User: The target is FAD synthase from Methanobrevibacter ruminantium: MKVMATGAFDILHPGHGLYLEKAKELGGEDAVLAVVIARDSTVKKKKRIPVIDENQRLEMIKYLKPVDEAYIGHDGDMFEIVEEIKPDIIAIGFDQGHDVNKLQEELDKRGIKAKAMRVEAHRIADLDSTCKIIKKIRNSDFEEDYVNCD

The starting design is a 92-residue minibinder: GLEEFEDHFMQFFFSMMFYDDVYEALEFLVETDPSELDEDDRVVAEQLKALRDEKGYSIAELREKILNMSFEEFVEFIRENGLADRFPEYFN

Computed backbone of the complex, before any changes:
Amino acid sequence: MKVMATGAFDILHPGHGLYLEKAKELGGEDAVLAVVIARDSTVKKKKRIPVIDENQRLEMIKYLKPVDEAYIGHDGDMFEIVEEIKPDIIAIGFDQGHDVNKLQEELDKRGIKAKAMRVEAHRIADLDSTCKIIKKIRNSDFEEDYVNCD
Amino acid sequence: GLEEFEDHFMQFFFSMMFYDDVYEALEFLVETDPSELDEDDRVVAEQLKALRDEKGYSIAELREKILNMSFEEFVEFIRENGLADRFPEYFN
Repeated sequence: MKVMATGAFDILHPGHGLYLEKAKELGGEDAVLAVVIARDSTVKKKKRIPVIDENQRLEMIKYLKPVDEAYIGHDGDMFEIVEEIKPDIIAIGFDQGHDVNKLQEELDKRGIKAKAMRVEAHRIADLDSTCKIIKKIRNSDFEEDYVNCD
Repeated sequence: GLEEFEDHFMQFFFSMMFYDDVYEALEFLVETDPSELDEDDRVVAEQLKALRDEKGYSIAELREKILNMSFEEFVEFIRENGLADRFPEYFN
């Protein structure tokens, strides 16, 4: 089965890896995992500019072991990319929203045959979000040579 | 009217599925100059900002409510907080 997963995937961390592994498992033994990367413009609208631009985020996600396909999302109607990929399952991370039923209702209204499913596992680690990583960097006392990349 | 507001609310809600951390996205939306937001985001963000600034809700409380409410429940929440008159183009 084809599984679609979504996110910004800015500064990668183990939480991203676990989410993608568990998302792929929803599709069974021969699953194809398609990952949709949020555009820079989309991320900017709801939080600050990503640290890593959309093209580099797209390239990096393709290197992750569970990923079979990767796409940059659309601006505007968020369901256009779903209709293009035609996944069997849309995997929702534990912190991407609480109402899988609302998503399923909208899929049904649009005639999209995908099933929305929650990924039930998450990883608790010291640096398990882009925000935590950035805060740790900002609060660190780096040697001058370490931050001079000339 | 309410139908137009519902369209914006539904687009805003579903756009959240493309983010890693809804709390950070909501915090940004509430703190951002409304002129920098698209219409779907601005319409909802202005409601959230009024709830925070005038009624004392935290971002954590607003996250819990917006992610767990139907559109009808969100409309009632705005009305219960006395904010419907602030947004007459949507609430009558």

How does it sit on the target?

Model: The predictions find no reliable placement for it. Every structure and change in binding described here is computed rather than measured.

User: The first step is Y19F. What happens?

Model: Binder Tyr19 lies in a loop, with no assignable contacts. Removing its hydroxyl scores level with the start, which remains the current lead. The placement is still uncertain.

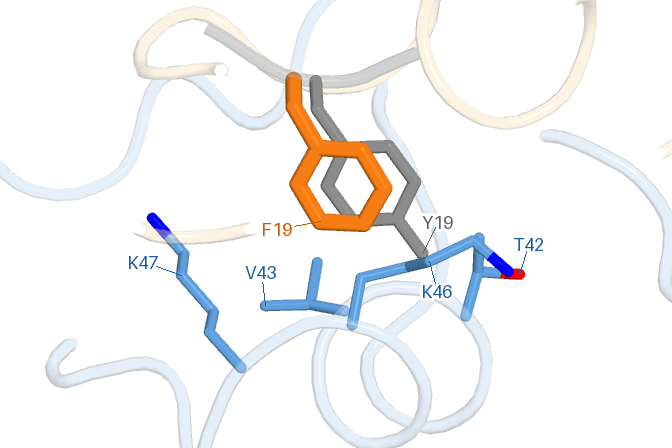
Y19F near target Thr42, Val43, Lys46 and Lys47, with the old side chain gray, the new one orange and target residues blue. Here and below, any dashes link polar atoms that lie close in one sampled model; some don't hold up in repeat predictions, and the text doesn't count them.

User: And E6K+F13V?

Model: Binder Glu6 and Phe13, in helix 1, have no known partners. Reversing one charge and shrinking the aromatic side chain ties with the start. No pose emerges, and neither swap is kept.

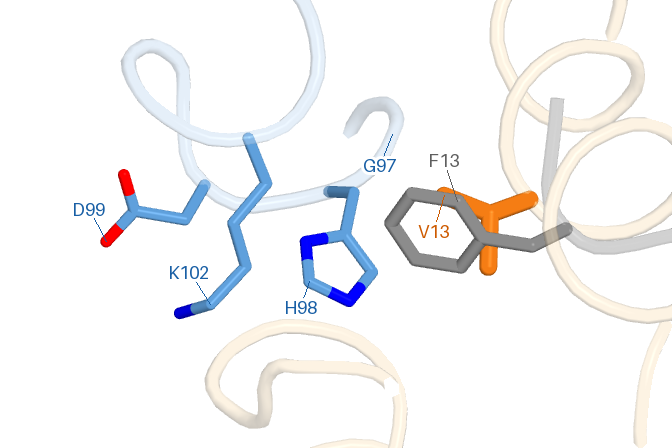
F13V near target Gly97, His98, Asp99 and Lys102.

User: What about F13L+L37E?

Model: Neither Phe13 nor the binder's loop residue Leu37 has defined contacts. The result is about even and the binder remains unplaced, so the start stands.

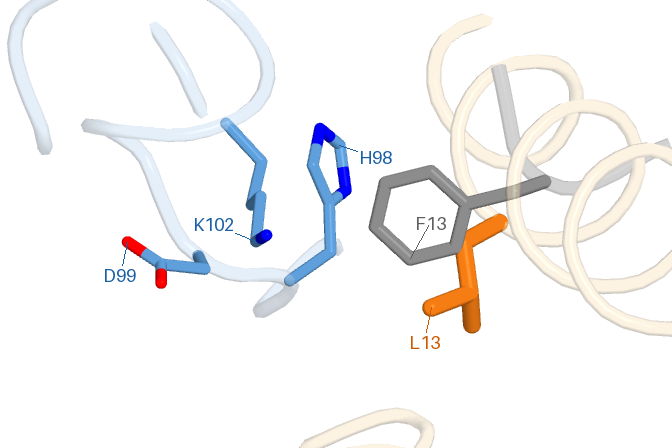
F13L near target His98, Asp99 and Lys102.

User: How does V22T+N68G fare?

Model: Binder Val22 is in helix 2 and Asn68 in a loop, both without established partners. The pair scores above the start and becomes the current lead. A pose now appears: Thr22 rests against target Gln96 and hydrogen-bonds to its backbone, while Gly68 grazes target Asp99 and Lys102. Threonine adds a hydroxyl to a valine-like shape, which may anchor the helix, though neither swap is tested alone.

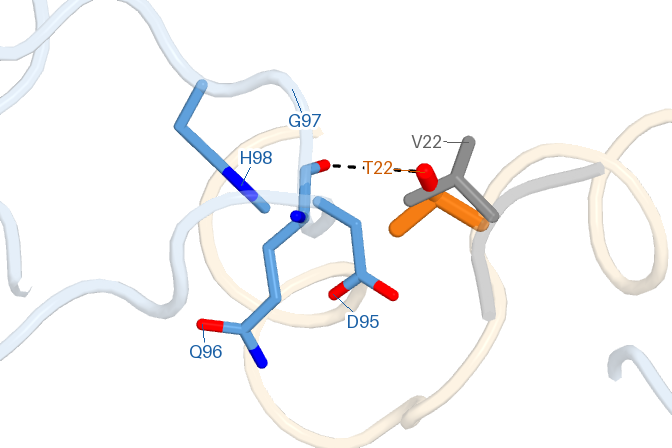
V22T near target Asp95, Gln96, Gly97 and His98.

User: What does M17A do?

Model: Binder Met17, in helix 1, lies against target His98 and Leu103, and its backbone hydrogen-bonds to target Thr6, Gln96 and His98. Alanine scores below the current lead. Only the Thr6 bond survives, and binder Phe13 loses contacts with His98 and Leu103, although binder Glu72 gains a salt bridge to target Lys102. Methionine stays; its long side chain probably seats the surrounding backbone for bonding.

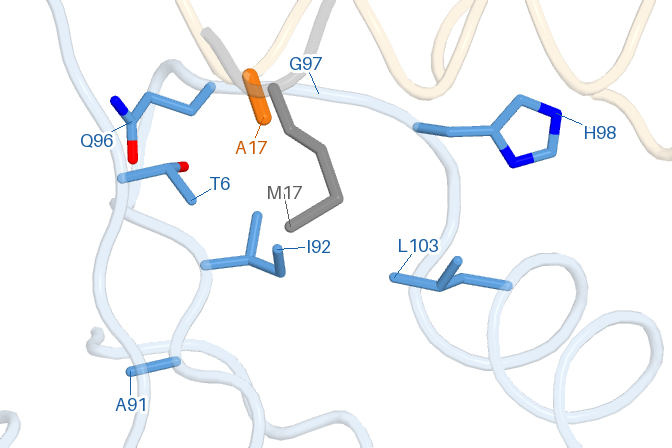
M17A among target Thr6, Ile92, Gln96, His98 and Leu103.

User: And L29E?

Model: Leu29, in the binder's helix 2, leans on target Lys46. This step scores below the current lead and is dropped, with the pose no longer dependable. Glutamate could in principle pair with lysine, but nonpolar contact along the lysine's carbon chain seems to matter more here.

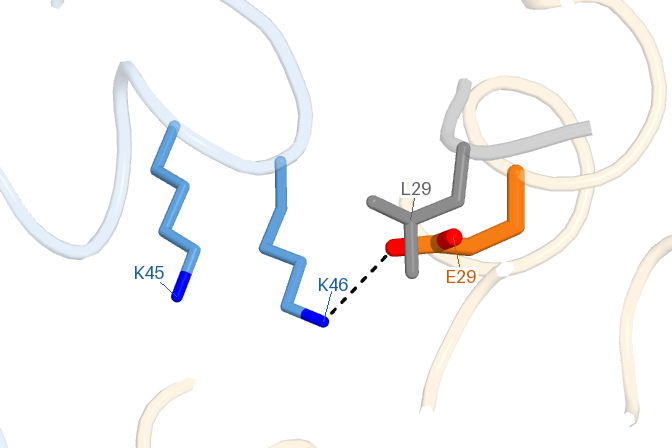
L29E beside target Lys45 and Lys46.

User: What about Y19M?

Model: Binder Tyr19 touches target Thr42, Val43, Lys46 and Lys47. It hydrogen-bonds to the Thr42 backbone and, through its own backbone, to target Gln96. Methionine scores about the same, so tyrosine stays. Met19 still meets Thr42, Val43 and Lys46 without either bond, suggesting that packing is this position's main job.

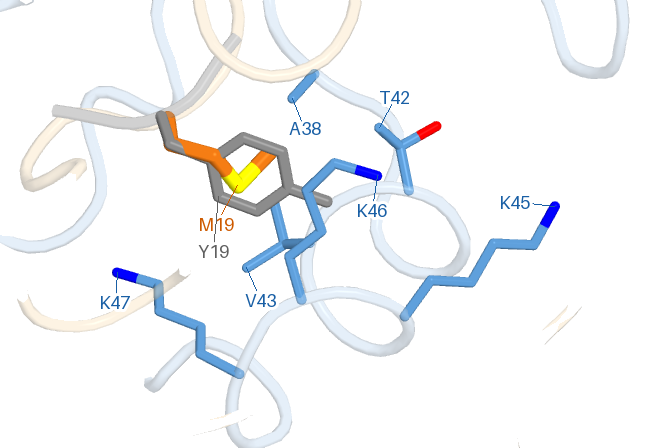
Y19M near target Thr42, Val43, Lys46 and Lys47.

User: How about E6R?

Model: Binder Glu6 forms a salt bridge with target Lys109. Arginine scores above the current lead and is carried forward. It puts a positive charge near Lys109, and binder Ala25 loses contact with target Lys46, so these contacts do not explain the gain.

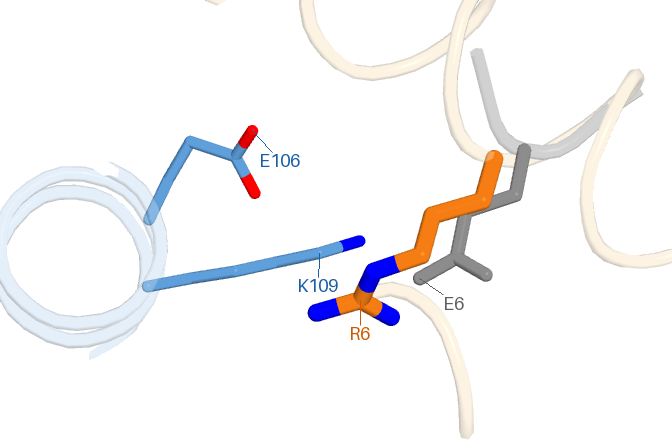
E6R near target Glu106 and Lys109.

User: And F9Y?

Model: Phe9, in binder helix 1, rests on target Lys102. The swap scores above the current lead and is kept. Tyr9 hydrogen-bonds to that lysine, so the added hydroxyl probably helps by giving its charged tip a partner. Elsewhere, binder Glu3 gains a salt bridge to target Lys109, and binder Met17 reaches target Ile92.

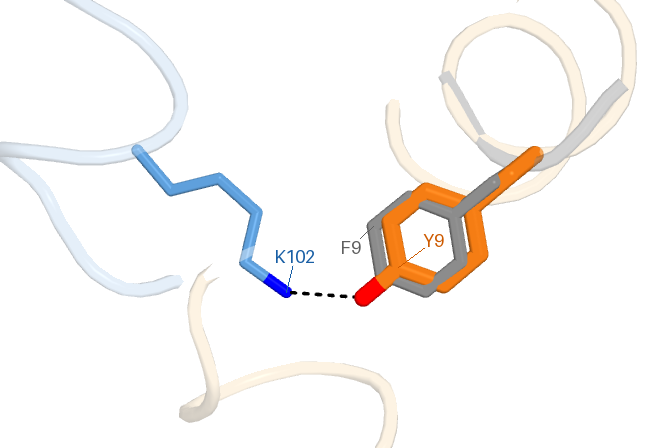
F9Y beside target Lys102.

User: What comes of D20L+G68N?

Model: The binder's loop residue Asp20 hydrogen-bonds to target His16 and the Ala8 backbone, while Gly68 brushes target Gly97, Asp99 and Lys102. Together the swaps score below the current lead, and both are discarded. The pose shifts, with Leu20 against target Lys46 and Asn68 lacking a lasting partner. Binder Phe14 and Phe18 gain contacts, but Phe13 lets go of target His98. Losing aspartate's polar bonds is a plausible cause, though Asn68 may share the blame.

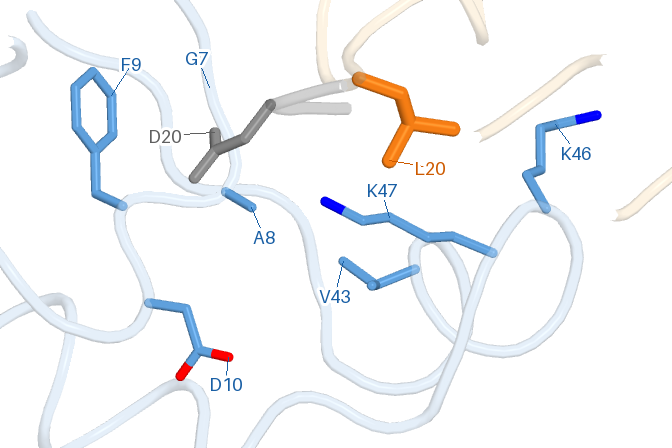
D20L near target Ala8, Phe9, Val43 and Lys46.

User: What about E4L+Y19M+M69G?

Model: Glu4, in binder helix 1, has no persistent contact. Tyr19 touches target Thr42 and Val43 and bonds to the Thr42 backbone, while the binder's loop backbone at Met69 bonds to target Lys102. The trio scores above the current lead and replaces it. Leu4 remains unengaged, Met19 lies against target Val43, Lys46 and Lys47, and Gly69 keeps the Lys102 bond. Binder Asp20 gains a bond to the target's Phe9 backbone, and binder Leu67 trades contact with target Gly97 for a backbone bond to Lys102. Glycine may let the loop settle around that lysine. Y19M alone was neutral earlier, but no single swap can take the credit.

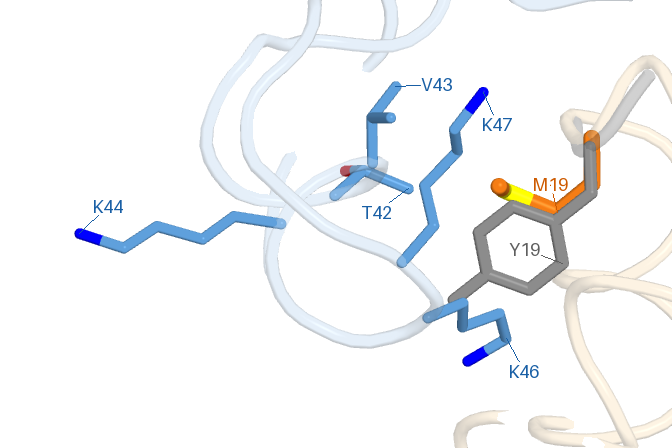
Y19M near target Thr42, Val43, Lys46 and Lys47.

User: And M16H+M19S?

Model: Binder Met16, in helix 1, presses on target Lys46, and Met19 covers target Val43, Lys46 and Lys47. This pair scores far below the current lead, so both methionines stay. The variant has no trustworthy placement, probably because the more polar replacements strip nonpolar cover from this patch. Their separate effects are unknown.

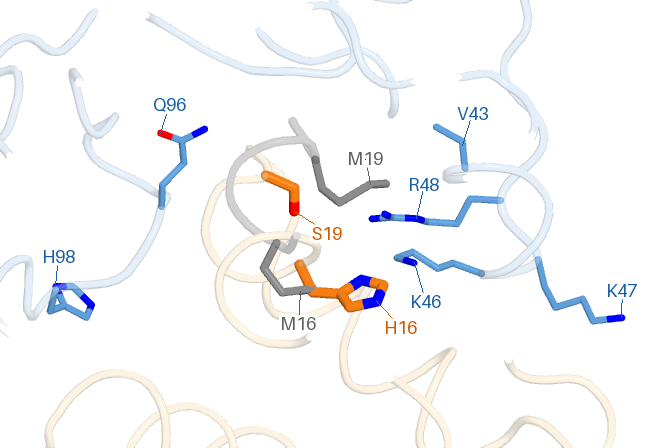
M16H+M19S near target Val43, Lys46, Lys47, Gln96 and His98.

User: What does I66V do?

Model: Ile66, in binder helix 4, hydrogen-bonds through its backbone to target Lys102. Valine scores above the current lead and is adopted. It is one carbon smaller and makes the same bond, leaving the gain unexplained.

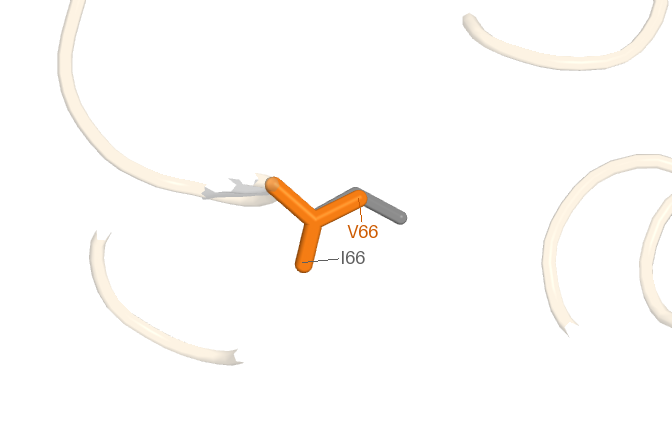
I66V, with no target residue close enough to draw.

User: How about D40N?

Model: Asp40, in binder helix 3, has no regular partner on the target. The outcome is essentially unchanged, and aspartate stays. Asparagine finds no partner either, so this charge seems to matter little.

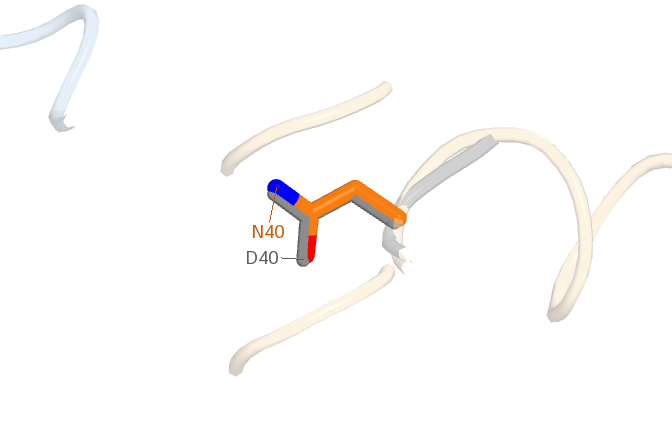
D40N, with no target residue close enough to draw.

User: And F71E?

Model: Phe71, in binder helix 5, only skims target Lys102. Glutamate scores far below the current lead and is rejected. It skims Lys102 too, but binder Leu67 and Gly68 lose their backbone bonds to that lysine. The ring may support this loop from within the binder, a role that a charged side chain would fill poorly.

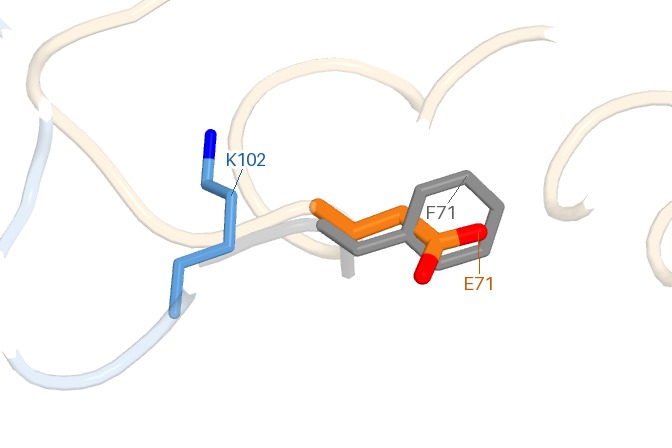
F71E beside target Lys102.

User: Which design comes out best?

Model: The one carrying E4L+E6R+F9Y+Y19M+V22T+I66V+N68G+M69G, which scores far above the start and has a confidently predicted interface: GLELFRDHYMQFFFSMMFMDDTYEALEFLVETDPSELDEDDRVVAEQLKALRDEKGYSIAELREKVLGGSFEEFVEFIRENGLADRFPEYFN

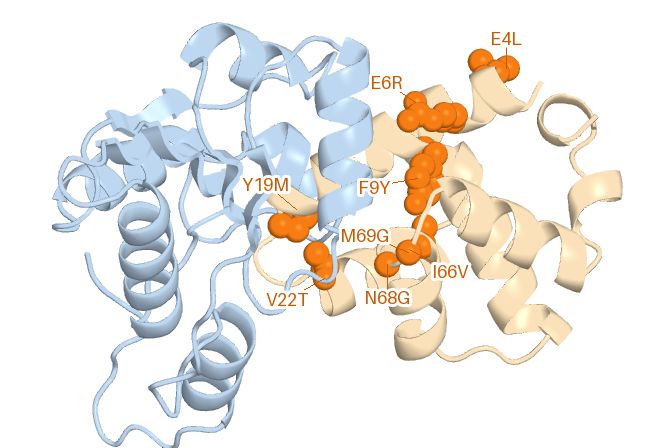
The final complex, with the target pale blue, the binder pale orange and side chains that differ from the start as orange spheres.

User: What does this target want from a binder?

Model: The predictions favor large nonpolar side chains on binder helix 1, notably Met17 against target Ile92, His98 and Leu103. Binder Phe13 shares that surface, while Phe14 and Phe18, never swapped, pack around target Met78. Binder Met16, Met19 and Leu29 cover target Lys46, with tyrosine also tolerated at position 19.

Around this packing they favor hydrogen-bonding side chains: binder Asp20 for target Ala8, Phe9 and His16, Thr22 for target Gln96, and Tyr9 for target Lys102. The backbone of binder residues 66 to 69 also holds Lys102, with valine preferred at 66 and glycines accepted at 68 and 69. Arginine is favored over glutamate at binder position 6, and in the final model it forms a salt bridge with target Glu106.

They argue against trimming Met17, making positions 16 and 19 polar together, pairing D20L with G68N, or putting glutamate at 29 or 71, even with a target lysine nearby.